# Side-chain swaps in an antibody Fv against a bacterial DUF2442 protein

The target is a bacterial DUF2442 domain-containing protein, and the sequence shown may be a single domain of it. The antibody Fv covers a patch near its N-terminus, made of short stretches of strand and an acidic loop.

Target sequence: MKLINIEPRNDYILRIYLDDNSVVDFDVKAELERIPCYKSLYDKALFNAVQFKNKRVFWNDQCDFHLDQILERGRVVG

Starting Fv: VH: DVQLQQSGAELVRPGASVKLSCKASGYTFTDKFIHWVKQTPVHGLEWIGAIFPKNDYTAYSQKFKGKATKTADKSSSTAYMELRSLTSEDSAVYYCTIQRPGEAYFSYWGQGTLVTVSS VL: DIVMTQSPKSMSMSVGERVTLSCKASENIRKKLSWYQQKPEQSPKLLIYGASTRYTGVPDRFTGSGSATDFTLTLSSVQAEDLADYYCGQMFGKTVTFGAGTKLELK

Structure prediction before any mutation:
Amino acid sequence: MKLINIEPRNDYILRIYLDDNSVVDFDVKAELERIPCYKSLYDKALFNAVQFKNKRVFWNDQCDFHLDQILERGRVVG
Amino acid sequence: DVQLQQSGAELVRPGASVKLSCKASGYTFTDKFIHWVKQTPVHGLEWIGAIFPKNDYTAYSQKFKGKATKTADKSSSTAYMELRSLTSEDSAVYYCTIQRPGEAYFSYWGQGTLVTVSS
Amino acid sequence: DIVMTQSPKSMSMSVGERVTLSCKASENIRKKLSWYQQKPEQSPKLLIYGASTRYTGVPDRFTGSGSATDFTLTLSSVQAEDLADYYCGQMFGKTVTFGAGTKLELK
Repeated sequence: MKLINIEPRNDYILRIYLDDNSVVDFDVKAELERIPCYKSLYDKALFNAVQFKNKRVFWNDQCDFHLDQILERGRVVG
Repeated sequence: DVQLQQSGAELVRPGASVKLSCKASGYTFTDKFIHWVKQTPVHGLEWIGAIFPKNDYTAYSQKFKGKATKTADKSSSTAYMELRSLTSEDSAVYYCTIQRPGEAYFSYWGQGTLVTVSS
Repeated sequence: DIVMTQSPKSMSMSVGERVTLSCKASENIRKKLSWYQQKPEQSPKLLIYGASTRYTGVPDRFTGSGSATDFTLTLSSVQAEDLADYYCGQMFGKTVTFGAGTKLELK
């Protein structure tokens, strides 16, 4: 399972595109309570600057998710 | 308007290589996969593979691994496919077509490039 | 690979007839099925995506249906300009496969 592309969306949703042509919406806002570093992500400019490499989705060294977490907690939308 | 302009017909000898091009316009080139599809009377439509120009992710049909190599040039909005070690079985019409990630269809097709391999 | 089986291989009909084309997938592809029309000397054109959604500009006489493994394309009243080959294609998972096509001929 490989990440192909990520689109940041309104209300702190990441739309994740995968190599099997599936699409997963990951609600980062729901995760803010779980990880203290995520308070900075309320800055929309930072949130929209999300990057990925291999299975790591990240904004900086402290704010990231692994694809396994996204697949476990995300919602398949296509 | 979306356009996929493919390179002209090729007449080539067995054992040679050919590089086909597909120039895209009318959309943001890095937003969509470029796919290549082979068509022969015997086998109909056969998917060869795809490239996502944004990050050069590629996928290949197992049948065409080692036969076809795909690249994309973002500066010219052009996708390329090279076919190597040509045989008569490679004689076909080759199409490029586009697909947005997450969609399950090919919305636009190029006009096709005829490749004829003859001795 | 997911095998797509189309039937019939070809058919001849008169203008105004109702035609049903079949496409069967070797495994569940949900609704990730599309139909393409290819007229002589032309590239394929998208007719139906998502098993049943008509693409822009496609006449109402074309109707797609089905899910999972069994899909149909129905022309309610065949017109002369519908002479073409019809292909189904699937994009479930990591690969793309097409049916062998159905040739539609007018009597």

All structures here are computed, and every change in binding is a prediction from the modelled interface, with nothing measured. Binder residues carry H: for the heavy chain or L: for the light chain, and unprefixed residues belong to the target. Numbering is sequential along each chain and follows no antibody scheme.

At the start, H:Phe33, H:Phe52 and H:Tyr57 gather around Ile4, whose backbone hydrogen-bonds to H:Asn55. H:Lys54 bonds to Asn5, and H:Pro101 rests against Tyr17. CDR-H3 and the light chain converge on Asn21, while L:Lys94 forms a salt bridge with Asp19.

## H:E103K, L:K32R and L:M91W

With H:E103K, L:K32R and L:M91W, predicted binding is sharply reduced. All the original residues hydrogen-bond to Asn21, with L:Lys32 reaching its backbone. The variant cannot be placed reliably on the target, so its contacts are unknown. Reversing a charge and adding bulk around one residue may be too disruptive.

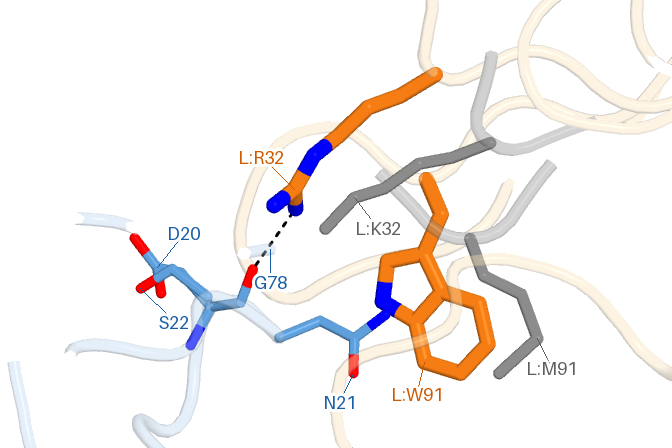
L:K32R and L:M91W near Asp20, Asn21 and Ser22, with old side chains in gray, new ones in orange and target residues in blue. Each close-up shows one of several predicted models, with close polar atoms joined by dashes; the text goes by what most predictions agree on, which may be fewer bonds.

## H:Y57V, H:E103G and L:K94Y

The swaps H:Y57V, H:E103G and L:K94Y are expected to hurt badly. Valine is much shorter than the tyrosine lying against Ile4 and Asp19, glycine could loosen CDR-H3 at Asn21, and tyrosine cannot replace the lysine's salt bridge. No dependable binding mode emerges to test these explanations.

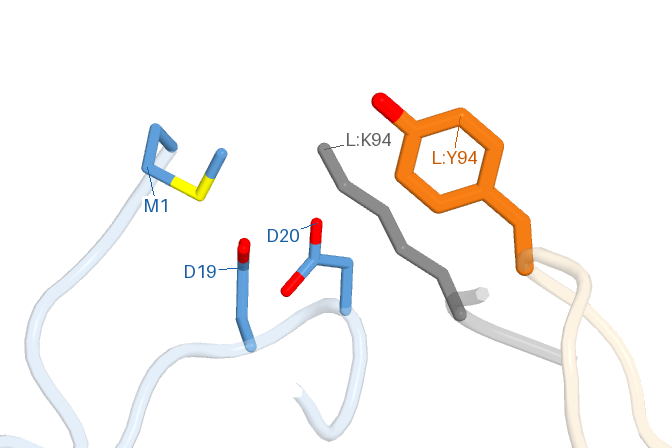
L:K94Y near Met1, Asp19 and Asp20, with the variant overlaid on the earlier design's pose.

## H:F52Y, H:Q99L and H:P101V

Predicted binding is greatly reduced by H:F52Y, H:Q99L and H:P101V. They add a hydroxyl to the ring against Ile4 and Asn5, remove the amide that bonds to Asn21, and replace the rigid proline at Tyr17. The resulting complex is too uncertain to show which change matters.

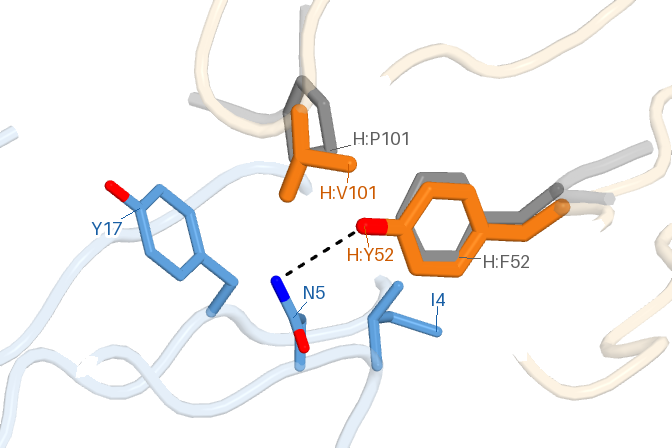
H:F52Y and H:P101V beside Ile4, Asn5 and Tyr17.

## H:Q99R, H:G102Q and L:R30N

Combining H:Q99R, H:G102Q and L:R30N is expected to hurt severely. H:Gln99 and the H:Gly102 backbone both bond to Asn21, whereas L:Arg30 only grazes Gly78. Larger CDR-H3 side chains could crowd Asn21, although the variant gives no trustworthy arrangement to inspect.

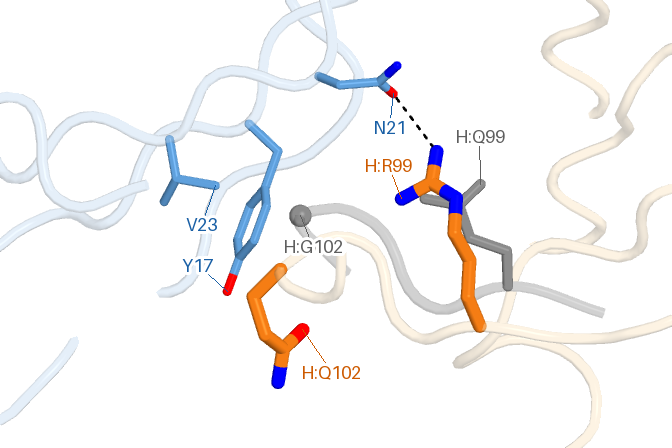
H:G102Q and H:Q99R with Tyr17, Asn21 and Val23.

## L:K32R

On its own, L:K32R reduces predicted binding. The CDR-L1 lysine bonds to the Asn21 backbone, but arginine bonds to the Asp20 backbone and leans against Asn21. H:Glu103 and L:Met91 lose their backbone bonds to Asn21, and L:Gly93 loses its bond to Asp20. The charge is the same, so the longer, broader side chain probably fits less well. The starting Fv remains the best design so far.

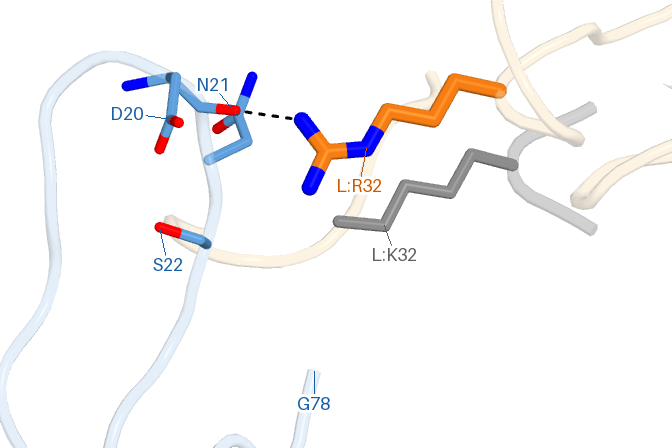
L:K32R beside Asp20, Asn21 and Ser22.

## H:Y57K, H:P101A and H:A104F

A large reduction in predicted binding follows H:Y57K, H:P101A and H:A104F. The aromatic ring at Ile4 and Asp19 is removed, less side chain is left to meet Tyr17, and a bulky ring replaces an alanine that just brushes Asn21. The Fv's position becomes uncertain, leaving the cause unresolved.

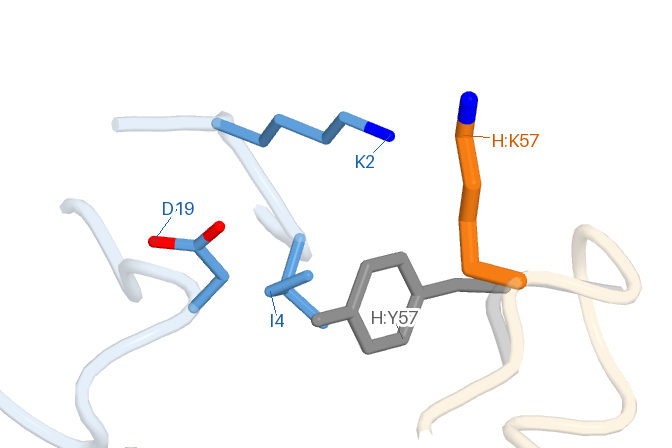
H:Y57K near Lys2, Ile4 and Asp19, superimposed on the earlier design's pose.

## H:P101L, L:R30K and L:F92A

With H:P101L, L:R30K and L:F92A, predicted binding is improved. In CDR-H3, leucine keeps proline's contact with Tyr17 and extends to Asn5. L:Lys30 gives up the faint touch on Gly78, and L:Ala92 brushes Asp20, where phenylalanine had no lasting contact.

The gain comes despite lost backbone bonds from H:Gly102 and H:Glu103 to Asn21 and from L:Gly93 to Asp20. Leucine's wider coverage of the strands is a plausible reason, but it is not tested alone. All three swaps carry forward into the new best design so far.

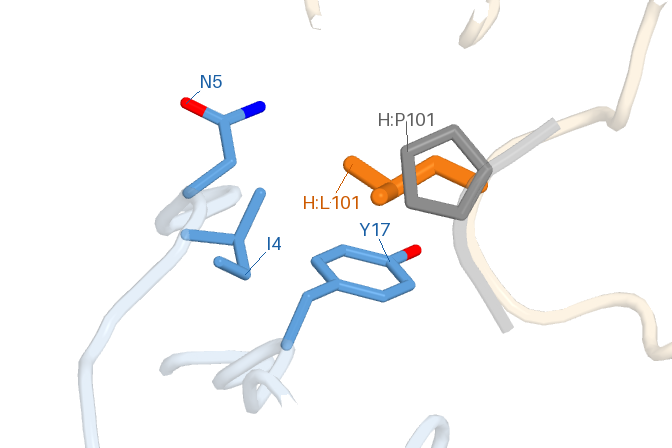
H:P101L with Ile4, Asn5 and Tyr17.

## H:Y57Q

H:Y57Q leaves predicted binding essentially unchanged. Glutamine at this CDR-H2 position keeps the Ile4 contact, loses the one with Asp19 and bonds to the Leu3 backbone. L:Gly93 also gains a backbone bond to Asn21. The new polar contacts may offset the missing ring, but tyrosine is retained.

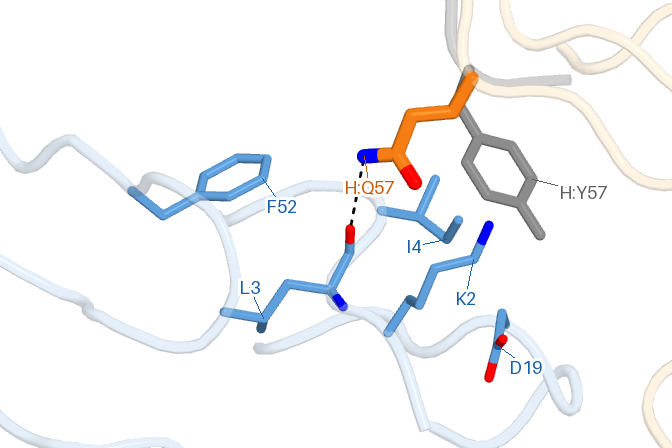
H:Y57Q among Leu3, Ile4 and Asp19.

## H:Q99A

H:Q99A is expected to help. Glutamine's hydrogen bond to Asn21 disappears and alanine makes no persistent target contact, yet H:Gly102 and H:Glu103 recover their backbone bonds to Asn21. A small side chain may let CDR-H3 settle around the asparagine, repaying the lost bond. This variant becomes the best design so far.

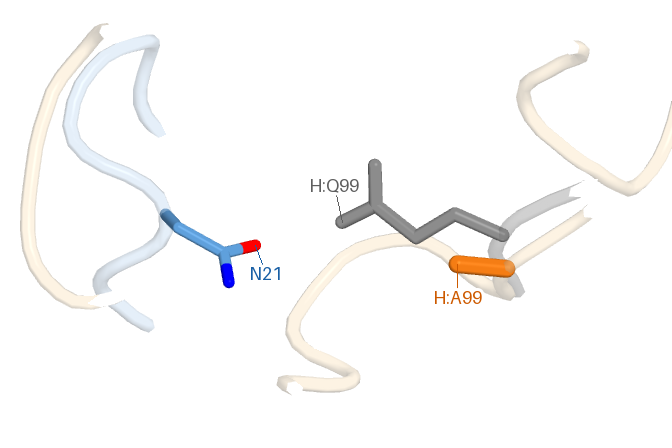
H:Q99A next to Asn21.

## H:K54H, H:L101W and L:K94N

Predicted binding is heavily reduced with H:K54H, H:L101W and L:K94N. Histidine shortens the residue bonding to Asn5, and asparagine lacks the charge to pair with Asp19. Tryptophan may be too big where leucine now spans Ile4, Asn5 and Tyr17. These remain guesses because the modelled placement is unreliable.

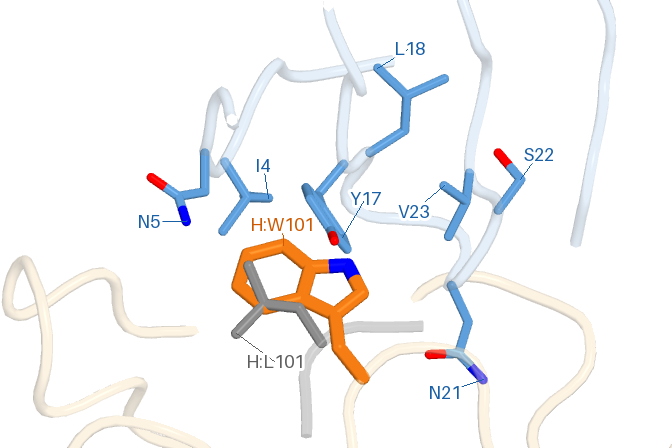
H:L101W near Ile4, Asn5, Tyr17 and Asn21.

## L:K31T

Predicted binding is about the same after L:K31T. Neither lysine nor threonine at this CDR-L1 position engages the target consistently, which probably explains the indifference. The swap is not kept.

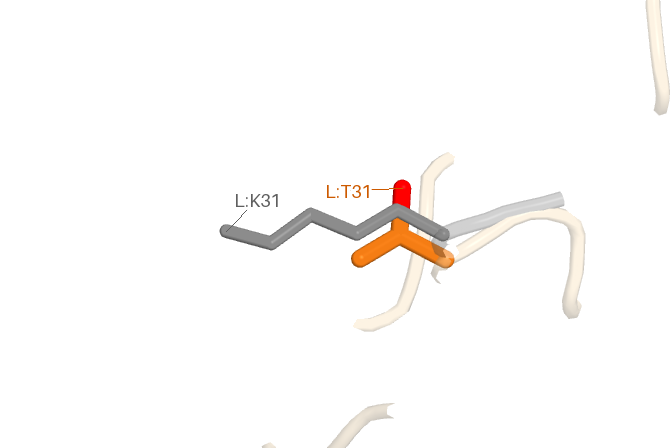
L:K31T, with no target residue near enough to draw.

## H:A99H, H:L101P and L:K32R

Together, H:A99H, H:L101P and L:K32R are expected to hurt considerably. Histidine adds a hydrogen bond to Asn21, and arginine keeps the bond to that residue's backbone while pressing against it. Proline, however, meets only Tyr17, giving up Ile4 and Asn5. Extra contact at Asn21 apparently cannot make up for the thinner strand coverage, though the swaps' separate effects are unknown.

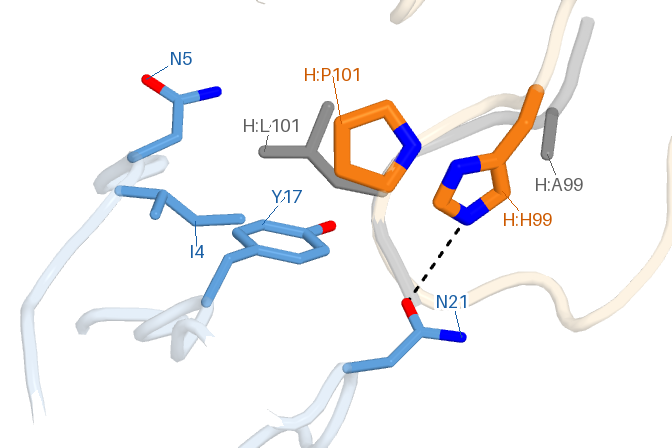
H:L101P and H:A99H with Ile4, Asn5, Tyr17 and Asn21.

## H:F52Y, H:N55K and L:K32R

The variant carrying H:F52Y, H:N55K and L:K32R has much reduced predicted binding. H:Tyr52 holds Ile4 but lets go of Asn5. H:Lys55 loses the bond to the Ile4 backbone and only skims Ile4, Asn5 and the target's Phe52. L:Arg32 still bonds to the Asn21 backbone and rests against that residue.

H:Lys54 also loses its bond to Asn5, and H:Gly102 and H:Glu103 lose theirs to Asn21. The damage thus appears to extend across both ends of the patch.

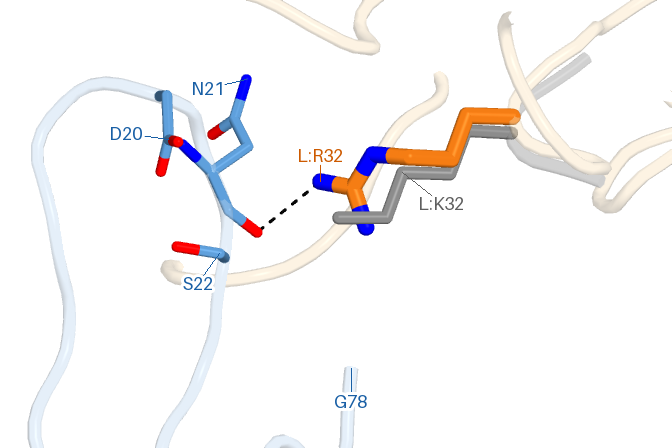
L:K32R alongside Asp20, Asn21 and Ser22.

## H:F52P, H:Y57W and H:G102N

H:F52P, H:Y57W and H:G102N reduce predicted binding steeply. One ring against Ile4 becomes a proline and another grows larger, while the glycine bonding to Asn21 acquires a side chain. No convincing complex is obtained, so the new contacts cannot be read.

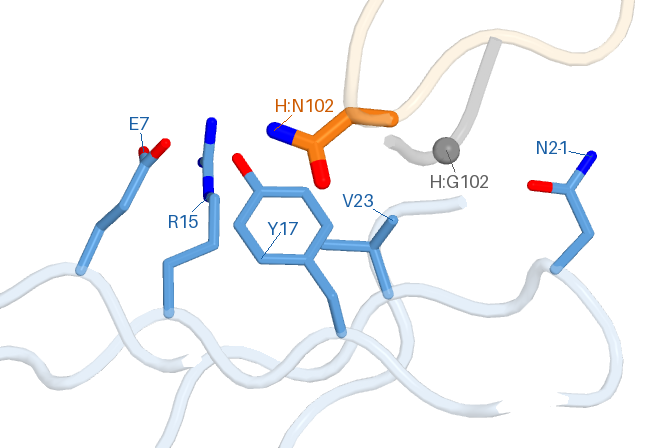
H:G102N near Arg15, Tyr17, Asn21 and Val23, overlaid on the earlier design's pose.

## H:G102N

H:G102N alone is expected to hurt greatly, and the binding mode again becomes uncertain. Glycine bonds to Asn21 through its backbone, which may need a conformation or a close approach that a side chain prevents. That would fit all the variants with asparagine or glutamine here, and this swap could suffice to explain the previous result.

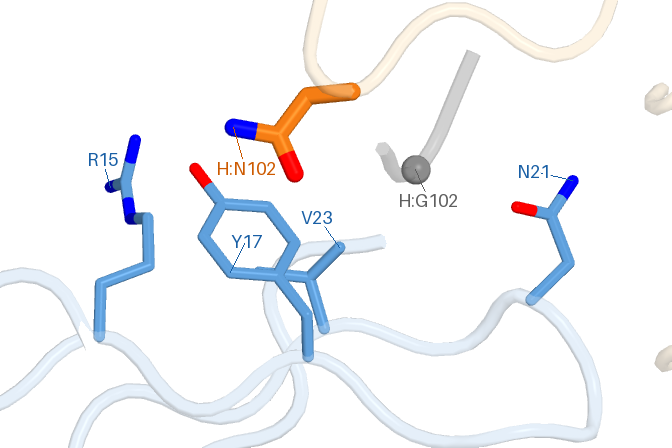
H:G102N placed onto the earlier design's pose, with Arg15, Tyr17, Asn21 and Val23.

## L:K30R, L:M91F and L:K94S

With L:K30R, L:M91F and L:K94S, predicted binding is strongly reduced. Arginine adds only glancing contact with Val76 and Gly78, and phenylalanine preserves the backbone bond to Asn21. Serine loses the Asp19 salt bridge and scarcely reaches Asp19 or Asp20, while H:Gly102 loses its Asn21 bond. The missing positive charge is a likely contributor, as every variant replacing L:Lys94 fares poorly, though always alongside other swaps.

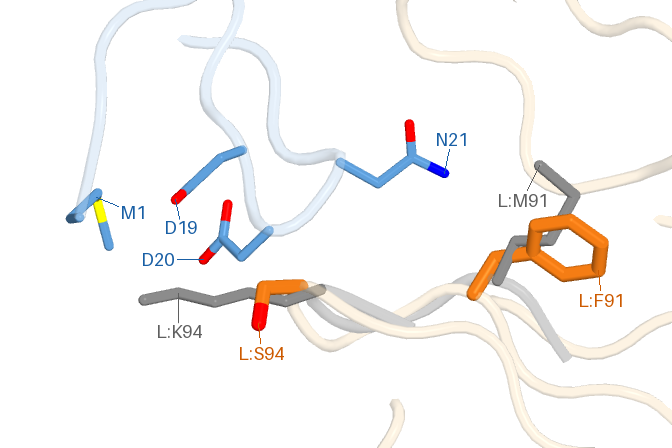
L:K94S and L:M91F near Asp19, Asp20 and Asn21.

## H:S107D

H:S107D leaves predicted binding practically unchanged. Neither serine nor aspartate at this CDR-H3 position holds a target contact, so the added charge seems to have little to act on. The best design so far keeps serine.

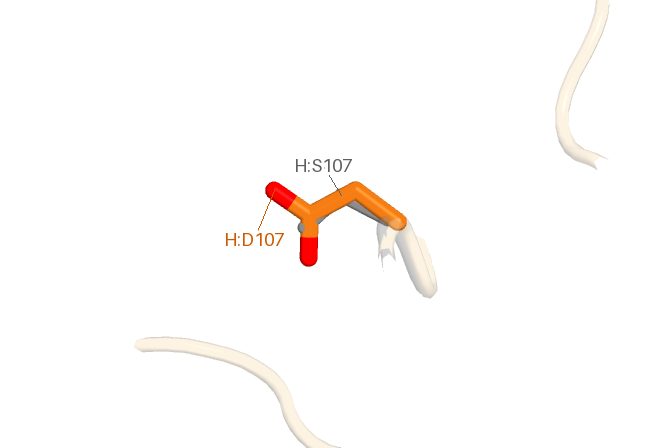
H:S107D, with no target residue within drawing range.

## H:F33L, H:S107D and L:M91L

Predicted binding is improved by H:F33L, H:S107D and L:M91L. In CDR-H1, leucine gives up phenylalanine's contact with Ile4, and H:Asp107 stays clear of the target. L:Leu91 keeps the CDR-L3 backbone bond to Asn21, and H:Lys54 now lies against Asn5 as well as bonding to it.

These contacts do not fully explain the gain. Since H:S107D is neutral alone, one or both leucines may be responsible. All three swaps are kept.

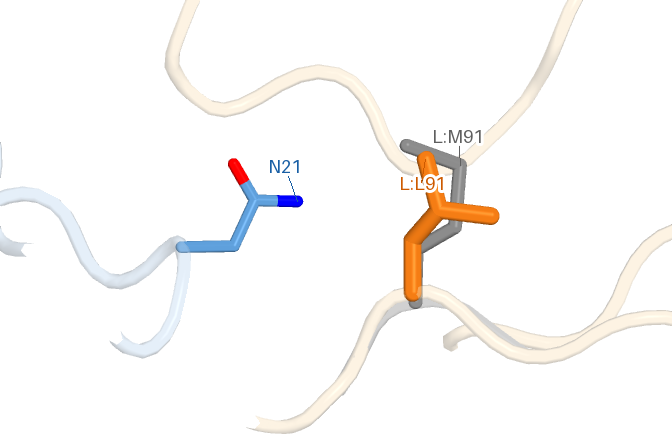
L:M91L beside Asn21.

## The final design

The best design overall carries H:F33L, H:Q99A, H:P101L, H:S107D, L:R30K, L:M91L and L:F92A. Its predicted binding is greatly improved over the start, and its interface is modelled with confidence.

Final Fv: VH: DVQLQQSGAELVRPGASVKLSCKASGYTFTDKLIHWVKQTPVHGLEWIGAIFPKNDYTAYSQKFKGKATKTADKSSSTAYMELRSLTSEDSAVYYCTIARLGEAYFDYWGQGTLVTVSS VL: DIVMTQSPKSMSMSVGERVTLSCKASENIKKKLSWYQQKPEQSPKLLIYGASTRYTGVPDRFTGSGSATDFTLTLSSVQAEDLADYYCGQLAGKTVTFGAGTKLELK

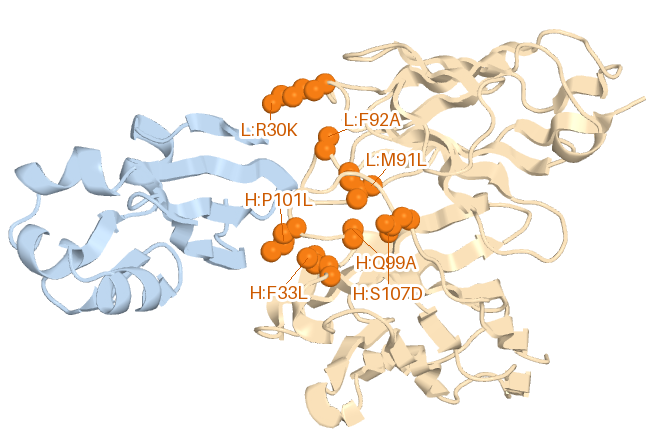
The final complex, with the target in pale blue, the binder in pale orange and side chains that differ from the start as orange spheres.

## What this target wants from a binder

Across Ile4, Asn5 and Tyr17, the predictions favor nonpolar coverage of moderate size, supplied by H:Leu101 and H:Phe52. H:Asn55 adds a short polar side chain for the Ile4 backbone, and H:Lys54 a long hydrogen-bond donor for Asn5. H:57 accepts tyrosine or glutamine, and the final design does without a ring at H:33.

At Asn21, they favor backbone hydrogen bonds from H:Gly102, H:Glu103 and L:Leu91, supported by glycine's compactness and a small alanine at H:99. Lysine is preferred at L:32 to reach the Asn21 backbone, and the positive charge of L:Lys94 suits the acidic Asp19 and Asp20 loop.

The clearest swaps to avoid are H:G102N and L:K32R, each predicted to hurt alone. Tryptophan at H:101, large residues replacing H:Ala99 and loss of the L:94 charge are also disfavored, though that evidence comes only from combinations. Lone swaps away from the target, at L:31 and H:107, make little predicted difference.